The target is 7,8-dihydroneopterin aldolase, a bacterial enzyme of folate synthesis. The site is a patch of helices and neighbouring loops, rich in charged side chains with a few hydrophobic ones among them, and the binder is a nanobody. Every structure and outcome here is computed, with nothing measured in a lab.

Target sequence: MDKVYVEGMRFYGYHGAFQEETKLGQRFYADVVMEIDTEQAGNTDDLDDTVNYAEVYEAAKEVLEGEPVKLVETLTARTASLILERFAIVDAVTVKVKKPDPPIPGHYDGVAVEIRRERGFEKK

Starting nanobody: EVQLVESGGGVVQPGRSLRLSCAASGFTFSDYFMHWVRQAPGKGLEWIGWIFFAGWAKYNPSLKSLVTISRDDSTNTLYLQMNSLRAEDTAIYYCARVDPSGRKARLGFWGKGTLVTVSS

Modelled complex:
């Protein structure tokens, strides 16, 4: 199973449980890793045999710059679900969403949630 | 087998409201985004919106103020509420689900549709 990466996506959103987050917003970073068979695309050079990276970015943007939610876990899970919905060739997806500057005390590079989802129905 | 059956269509006067239903069977309903699509006479398909669990929904921007999609996962039923109906809302209304086979996501499972006629 081959992996395709769309990394370092950067968004601005109003997600969170704190007023600072919902009023002022903050940056969110997202990485998406998709498990697909890339052998056919490499042999045919056909865009239909792989995932369109711009469409993956737009799917993540719909979630990360969409309706505010309280939990980063929700953003991460929703992005994973939407990727599986839109890209039938993707057998599993791993999504990591990071708040690089959360409003919590401490010296961090940020906080992040990573979720892997497999396609939950048969592929027959 | 996947089955989707729409109901609730009929003749309705302009300005009135109508709620359509879609009964789903043959799959784990709560695992899928469910879509509404319509086709006016002589026109192409127009996507209305989708809904997933916990009320997460997205709408065609041109229809967003006119429609509300909901679902009841305990009865495997998808709903479309339409308000302030106009003559241009006359169409066959379909519920649909993604077909996960193949390389591109597409709405491959459709009901037979239910006709809504908005007429004086």
């Amino acid at each position: 199973m081959d992996k395709v990466y769309v990394e370092g996506m950067r968004f601005y959103g109003y997600h969170g449980a704190f007023q600072e987050e919902t009023k002022l917003g903050q940056r969110f970073y997202a990485d998406v890793v998709m498990e697909i068979d890339t052998e056919q695309a490499g042999n045919t050079d056909d865009l239909d045999d792989t995932v369109n990276y711009a469409e993956v970015y737009e799917a993540a943007k719909e979630v990360l710059e969409g309706e505010p939610v309280k939990l980063v876990e929700t953003l991460t899970a929703r992005t994973a679900s939407l990727i599986l919905e839109r890209f039938a060739i993707v057998d599993a997806v791993t999504v990591k969403v990071k708040k690089p500057d959360p409003p919590i005390p401490g010296h961090y590079d940020g906080v992040a949630v990573e979720i892997r989802r497999e396609r939950g129905f048969e592929k027959k | 087998e996947v089955q989707l059956v729409e109901s609730g269509g009929g003749v309705v006067q302009p300005g009135r409201s109508l709620r359509l239903s879609c009964a789903a069977s043959g799959f784990t309903f709560s695992d899928y985004f469910m879509h509404w699509v319509r086709q006016a006479p002589g026109k192409g398909l127009e996507w209305i919106g989708w809904i997933f669990f916990a009320g997460w929904a997205k709408y065609n921007p041109s229809l967003k103020s006119l429609v509300t999609i909901s679902r009841d996962d305990s009865t495997n039923t998808l709903y479309l509420q339409m308000n302030s109906l106009r003559a241009e809302d006359t169409a066959i209304y379909y519920c649909a689900r993604v077909d996960p086979s193949g390389r591109k996501a597409r709405l491959g499972f459709w009901g037979k549709g239910t006709l809504v006629t908005v007429s004086s």

Residues are numbered sequentially along each chain, without an antibody numbering scheme. Each design is made from, and compared with, the best so far: the incumbent.

## Design 1: P100Y/K104R

The binder is changed by P100Y/K104R, and what follows is a large loss of predicted binding. In the starting CDR3 loop, Pro100 grazes target Ala88 and Lys104 forms a salt bridge with target Asp48. The variant cannot be placed reliably on the target. Arginine keeps the charge, so tyrosine's bulk is a plausible cause, but neither edit is tested alone.

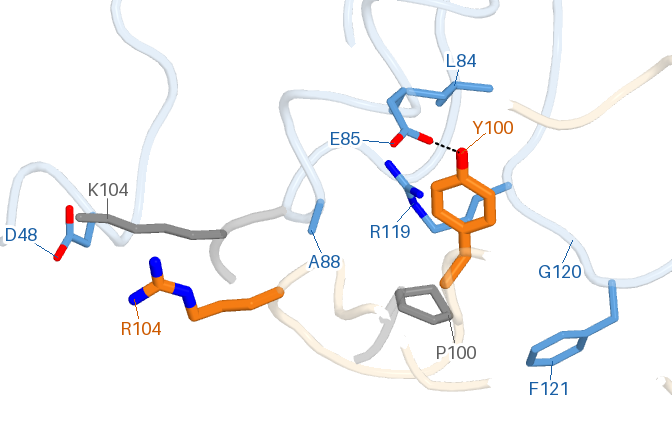
P100Y/K104R near target Asp48, Ala88 and Arg119, with old side chains in gray, new ones in orange and target residues in blue. Here and below, any dashes link polar atoms that lie close in one sampled model; the description keeps to bonds found in a majority of the models.

## Design 2: F33H/R103N

The F33H/R103N variant is predicted to bind much worse. Phe33 in CDR1 rests against target Ser81, Leu82 and Glu85, while Arg103 in CDR3 pairs with target Asp49. With a more polar ring at one position and no charge at the other, no dependable binding arrangement emerges.

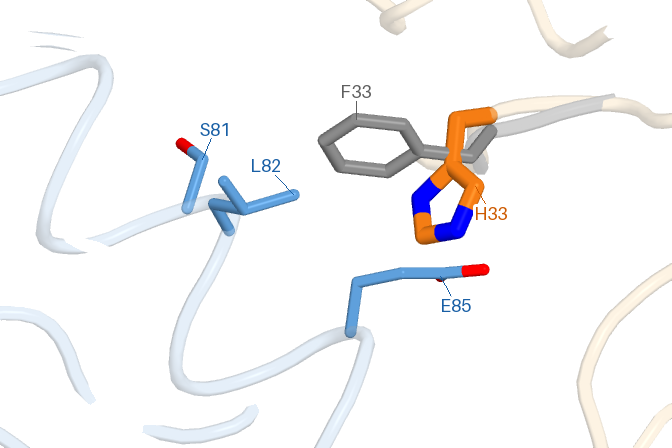
F33H laid onto the earlier design's pose, beside target Ser81, Leu82 and Glu85.

## Design 3: F33R

F33R leaves predicted affinity far lower. Arginine might look like a partner for target Glu85, but the complex becomes uncertain. This stretch of helix probably prefers the flat, nonpolar face of phenylalanine to a flexible, charged chain.

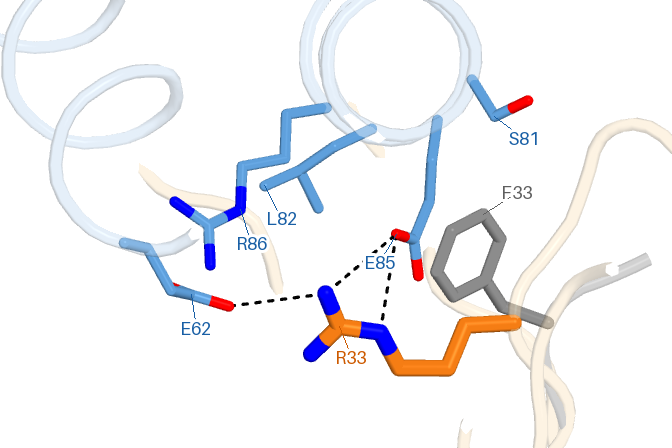
F33R with target Ser81, Leu82, Glu85 and their neighbours.

## Design 4: A105R

The expected effect of A105R on affinity is strongly detrimental. Ala105 in CDR3 sits against target Arg86, and the variant finds no convincing fit. A long, positive side chain here may bring both crowding and repulsion.

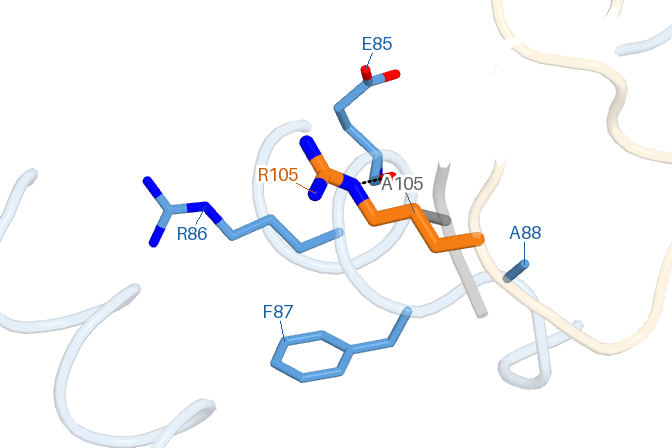
A105R beside target Glu85, Arg86, Phe87 and Ala88.

## Design 5: G55D

With G55D, the binder's predicted affinity rises. Gly55 in CDR2 has no lasting contact with the target, whereas aspartate forms a salt bridge with target Arg78. That pairing appears to outweigh the loss of a backbone hydrogen bond between binder Arg103 and target Ile89. This design becomes the incumbent.

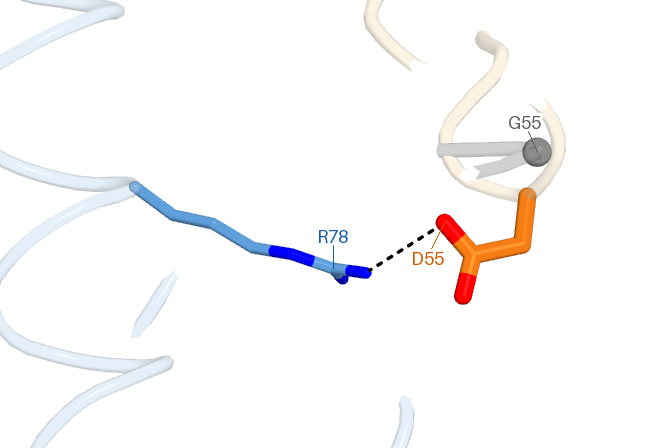
G55D beside target Arg78.

## Design 6: Y32H/K58S

Modelled binding after Y32H/K58S is about the same. In the incumbent, Tyr32 in CDR1 hydrogen-bonds to target Glu122 and Lys58 in CDR2 lies against target Glu62. Neither replacement holds a steady contact, suggesting that these interactions add little. The edits are not kept.

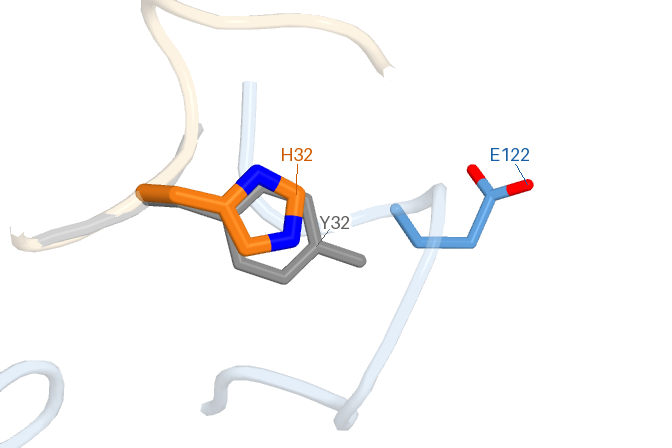
Y32H beside target Glu122.

## Design 7: F52Y/W56Y

Changing the binder by F52Y/W56Y severely impairs predicted binding. In CDR2, Phe52 touches target Ser81, and Trp56 covers target Val63, Arg78 and Leu82. Both positions stay aromatic, yet the binder's placement becomes unreliable. The added hydroxyl at 52 or the smaller ring at 56 could spoil the fit.

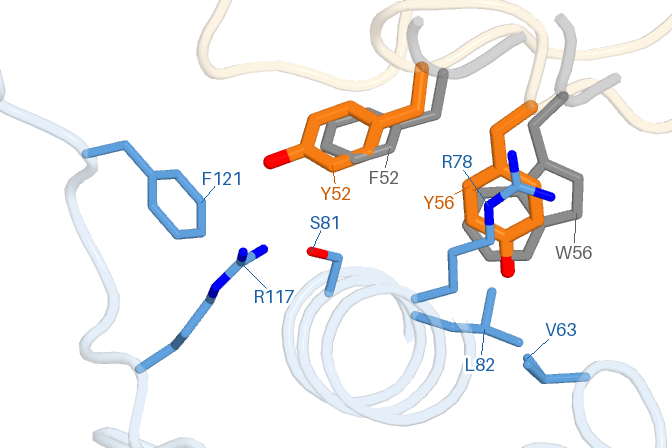
F52Y/W56Y with target residues including Val63, Arg78, Ser81 and Leu82.

## Design 8: V98P/A105S

For V98P/A105S, the modelled interface binds far worse. In CDR3, Val98 meets target Glu85, and Ala105 meets target Arg86 and Ala88. The variant gives no trustworthy complex to inspect, but proline may distort the loop, or serine may put a hydroxyl where a methyl fits better.

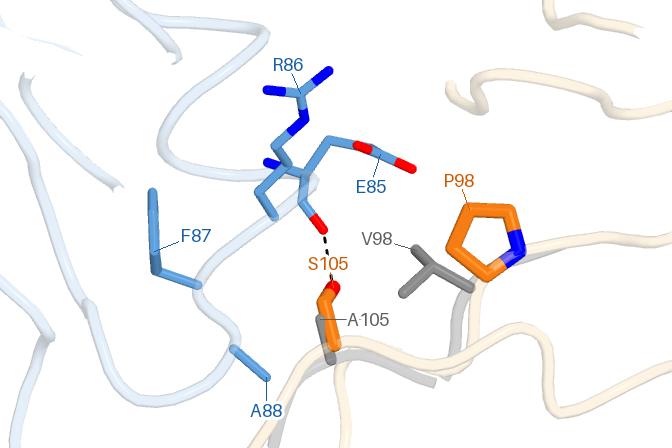
V98P/A105S beside target Glu85, Arg86, Phe87 and Ala88.

## Design 9: F33S

F33S leaves expected affinity much lower. Serine is too short to replace the ring lying across target Ser81, Leu82 and Glu85, and the binder has no well-defined position. Since small serine and large arginine both fare badly, the likely common problem is losing phenylalanine's packing.

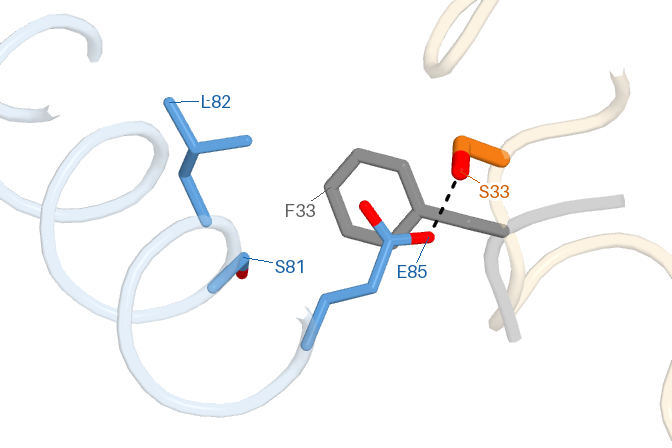
F33S beside target Ser81, Leu82 and Glu85.

## Design 10: F53D/P100T

The predicted effect of F53D/P100T on affinity is beneficial. Pro100 only leans on target Arg119, while threonine adds a hydrogen bond to it and contact with target Ala88. In CDR2, Phe53 has no steady partner, and aspartate just reaches target Arg78. Meanwhile, binder Asp55 trades its salt bridge with that arginine for a backbone hydrogen bond. The contacts point toward Thr100, but the two effects cannot be separated. Both edits enter the incumbent.

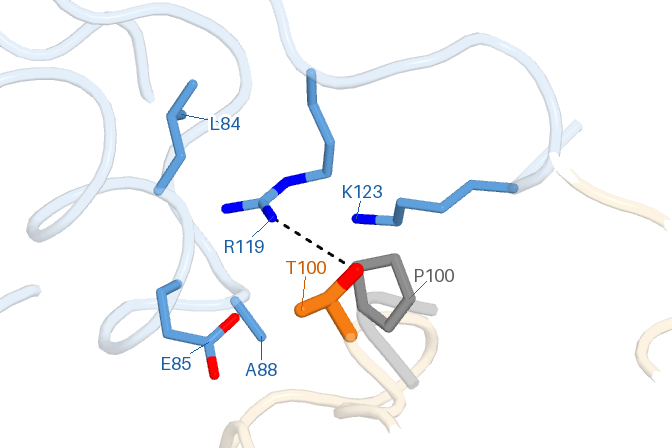
P100T with target residues including Glu85, Ala88 and Arg119.

## Design 11: Y32A

With Y32A, computed affinity holds steady. Alanine gives up tyrosine's hydrogen bond and packing with target Glu122, again suggesting that a tidy-looking contact can be dispensable. The incumbent keeps Tyr32.

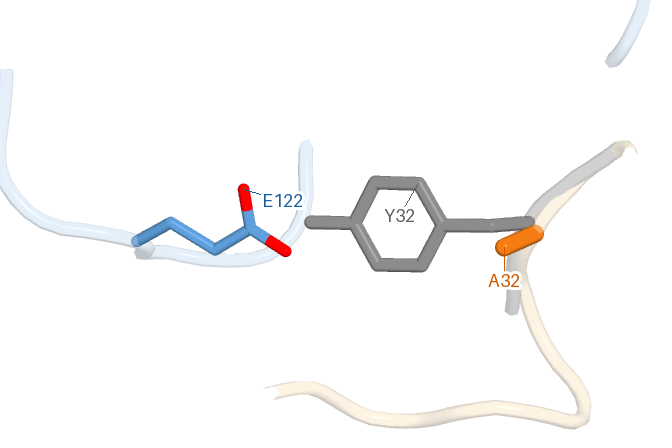
Y32A beside target Glu122.

## Design 12: G102A

Predicted binding after G102A is far weaker. Either residue at this CDR3 position only brushes target Ala88, so direct contact does not explain it. Elsewhere, binder Tyr32 loses target Glu122 and binder Thr100 loses target Ala88. Glycine may allow a loop shape that even a methyl group disturbs.

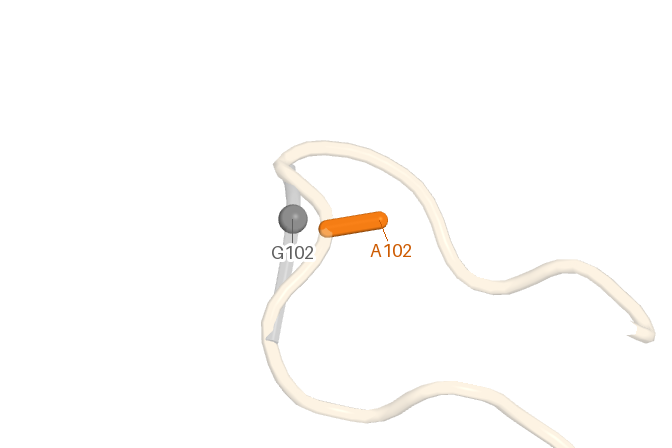
G102A, with no target residue close enough to be drawn.

## Design 13: T100N/G102S

The binder is changed by T100N/G102S, and predicted binding is impaired. Asn100 keeps the hydrogen bond and packing with target Arg119 but loses target Ala88, which Ser102 only skims, as glycine does. Either the lost packing or a less flexible loop could be responsible.

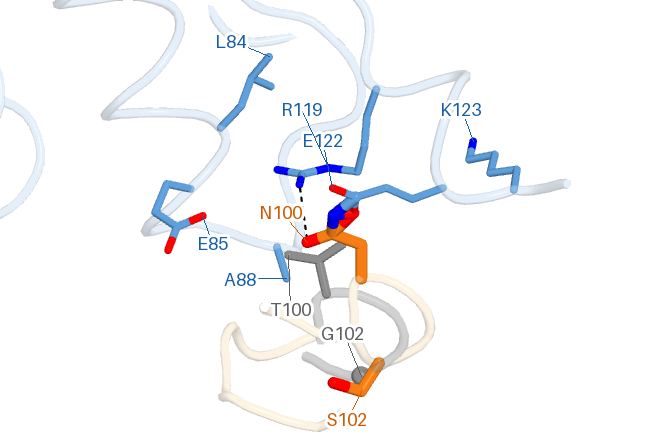
T100N/G102S with target residues including Ala88, Arg119 and Glu122.

## Design 14: R103D/A105W

The R103D/A105W variant is expected to bind much worse. Reversing the charge at binder position 103 replaces a salt bridge to target Asp49 with two negative groups close together. Trp105 stays against target Arg86 and hydrogen-bonds to the backbone of target Glu85, while binder Thr100 loses its hydrogen bond to target Arg119. Repulsion is a likely cost, though tryptophan's bulk may contribute.

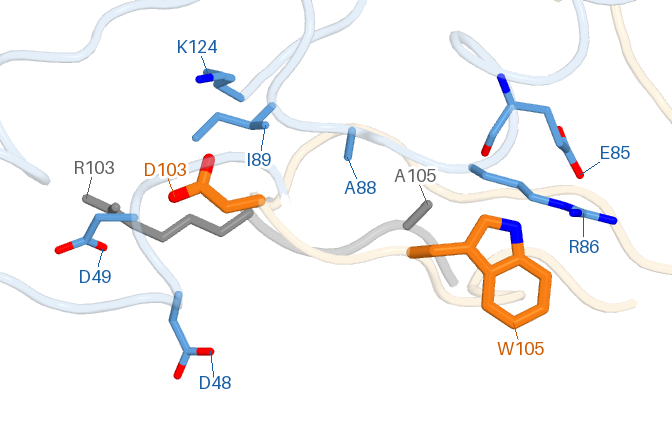
R103D/A105W with target residues including Asp49, Glu85 and Arg86.

## Design 15: R97Y/R103T

R97Y/R103T leaves modelled affinity lower. CDR3 loses the salt bridges from Arg97 to target Glu122 and from Arg103 to target Asp49. Tyr97 finds no stable partner, Thr103 makes only glancing contacts, and binder Tyr32 also loses its hydrogen bond to target Glu122. These acidic target residues seem to favor positive partners.

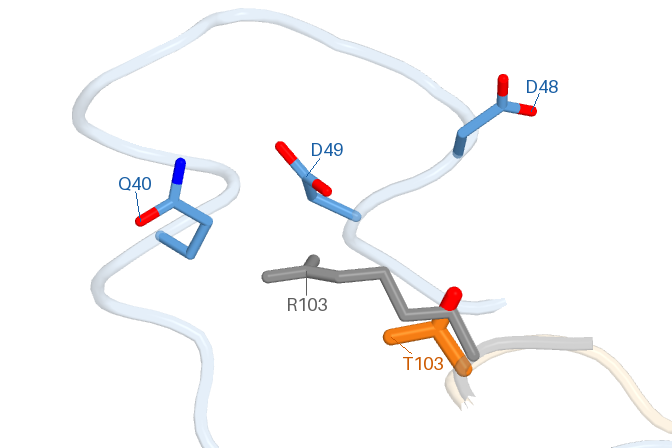
R103T beside target Gln40, Asp48 and Asp49.

## Design 16: Y32H/T100H

The expected effect of Y32H/T100H on affinity is beneficial. His100 gives up threonine's hydrogen bond to target Arg119 but bonds to the backbone of target Leu84 and Glu85. It also nestles against target Glu85, Ala88 and Arg119 and makes a backbone hydrogen bond with target Glu122. His32 keeps only a faint touch on that glutamate, and binder Trp56 loses target Val63.

A compact ring that both packs and hydrogen-bonds at position 100 is a plausible explanation, although it is not tested alone. Both edits are carried into the new incumbent.

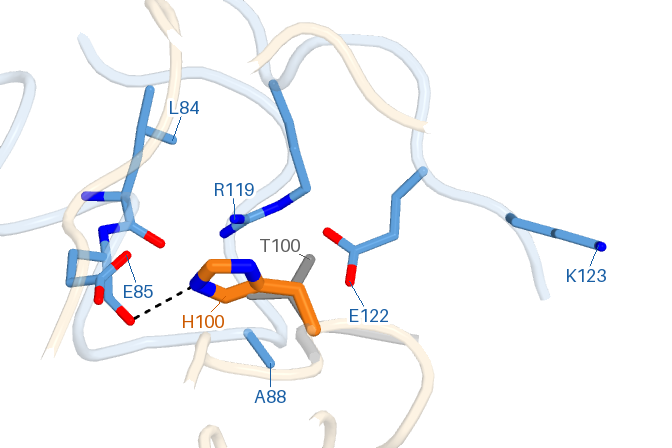
T100H with target residues including Leu84, Glu85, Ala88, Arg119 and Glu122.

## Design 17: F33M/S101E

With F33M/S101E, predicted affinity falls sharply. Met33 keeps contact with target Glu85 but loses target Ser81 and Leu82, and binder His35 no longer hydrogen-bonds to that glutamate. In CDR3, Glu101 touches target Lys124 less than serine does, despite their opposite charges. Binder Phe52 gains contact with target Ser81, apparently too little to compensate.

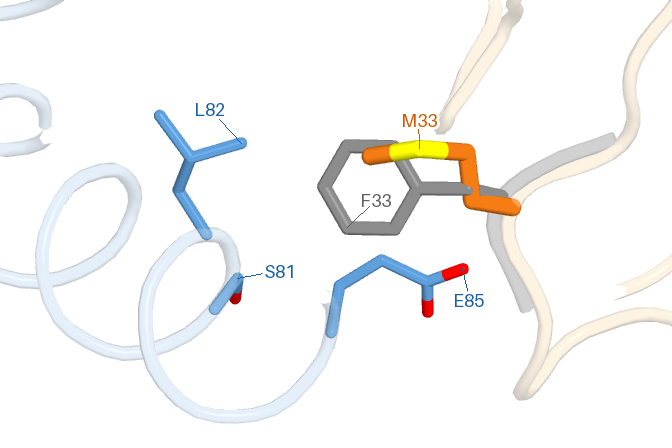
F33M beside target Ser81, Leu82 and Glu85.

## What this target wants

The best of the series is design 16, which differs from the start by Y32H/F53D/G55D/P100H. Its interface is confidently modelled, and it is predicted to bind far better than the starting nanobody.

Final sequence: EVQLVESGGGVVQPGRSLRLSCAASGFTFSDHFMHWVRQAPGKGLEWIGWIFDADWAKYNPSLKSLVTISRDDSTNTLYLQMNSLRAEDTAIYYCARVDHSGRKARLGFWGKGTLVTVSS

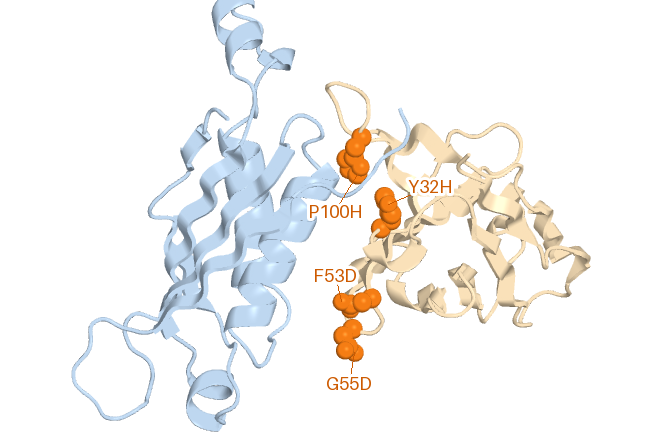
The final complex, with the target in pale blue, the binder in pale orange and side chains that differ from the start as orange spheres.

The predictions favor aromatic cover for the target helix running from Arg78 to Arg86, supplied by binder Phe33 and Trp56. The evidence is clearest for Phe33, where every replacement tried fares much worse. Beside it, binder His35 and Val98 meet target Glu85, and small Ala105 fits against target Arg86.

Around this core, they favor complementary polar groups: binder Arg97, Arg103 and Lys104 facing target Glu122, Asp49 and Asp48 respectively, and binder Asp55 near target Arg78. At binder position 100, the best designs carry a side chain that both packs and hydrogen-bonds, with histidine reaching the target's backbone. Binder position 32 tolerates both histidine and alanine.

The predictions argue against losing the binder's Phe33, adding a side chain at Gly102 or placing arginine at 105. From combined edits, they also caution against removing CDR3's positive charges or treating the CDR2 aromatics as interchangeable.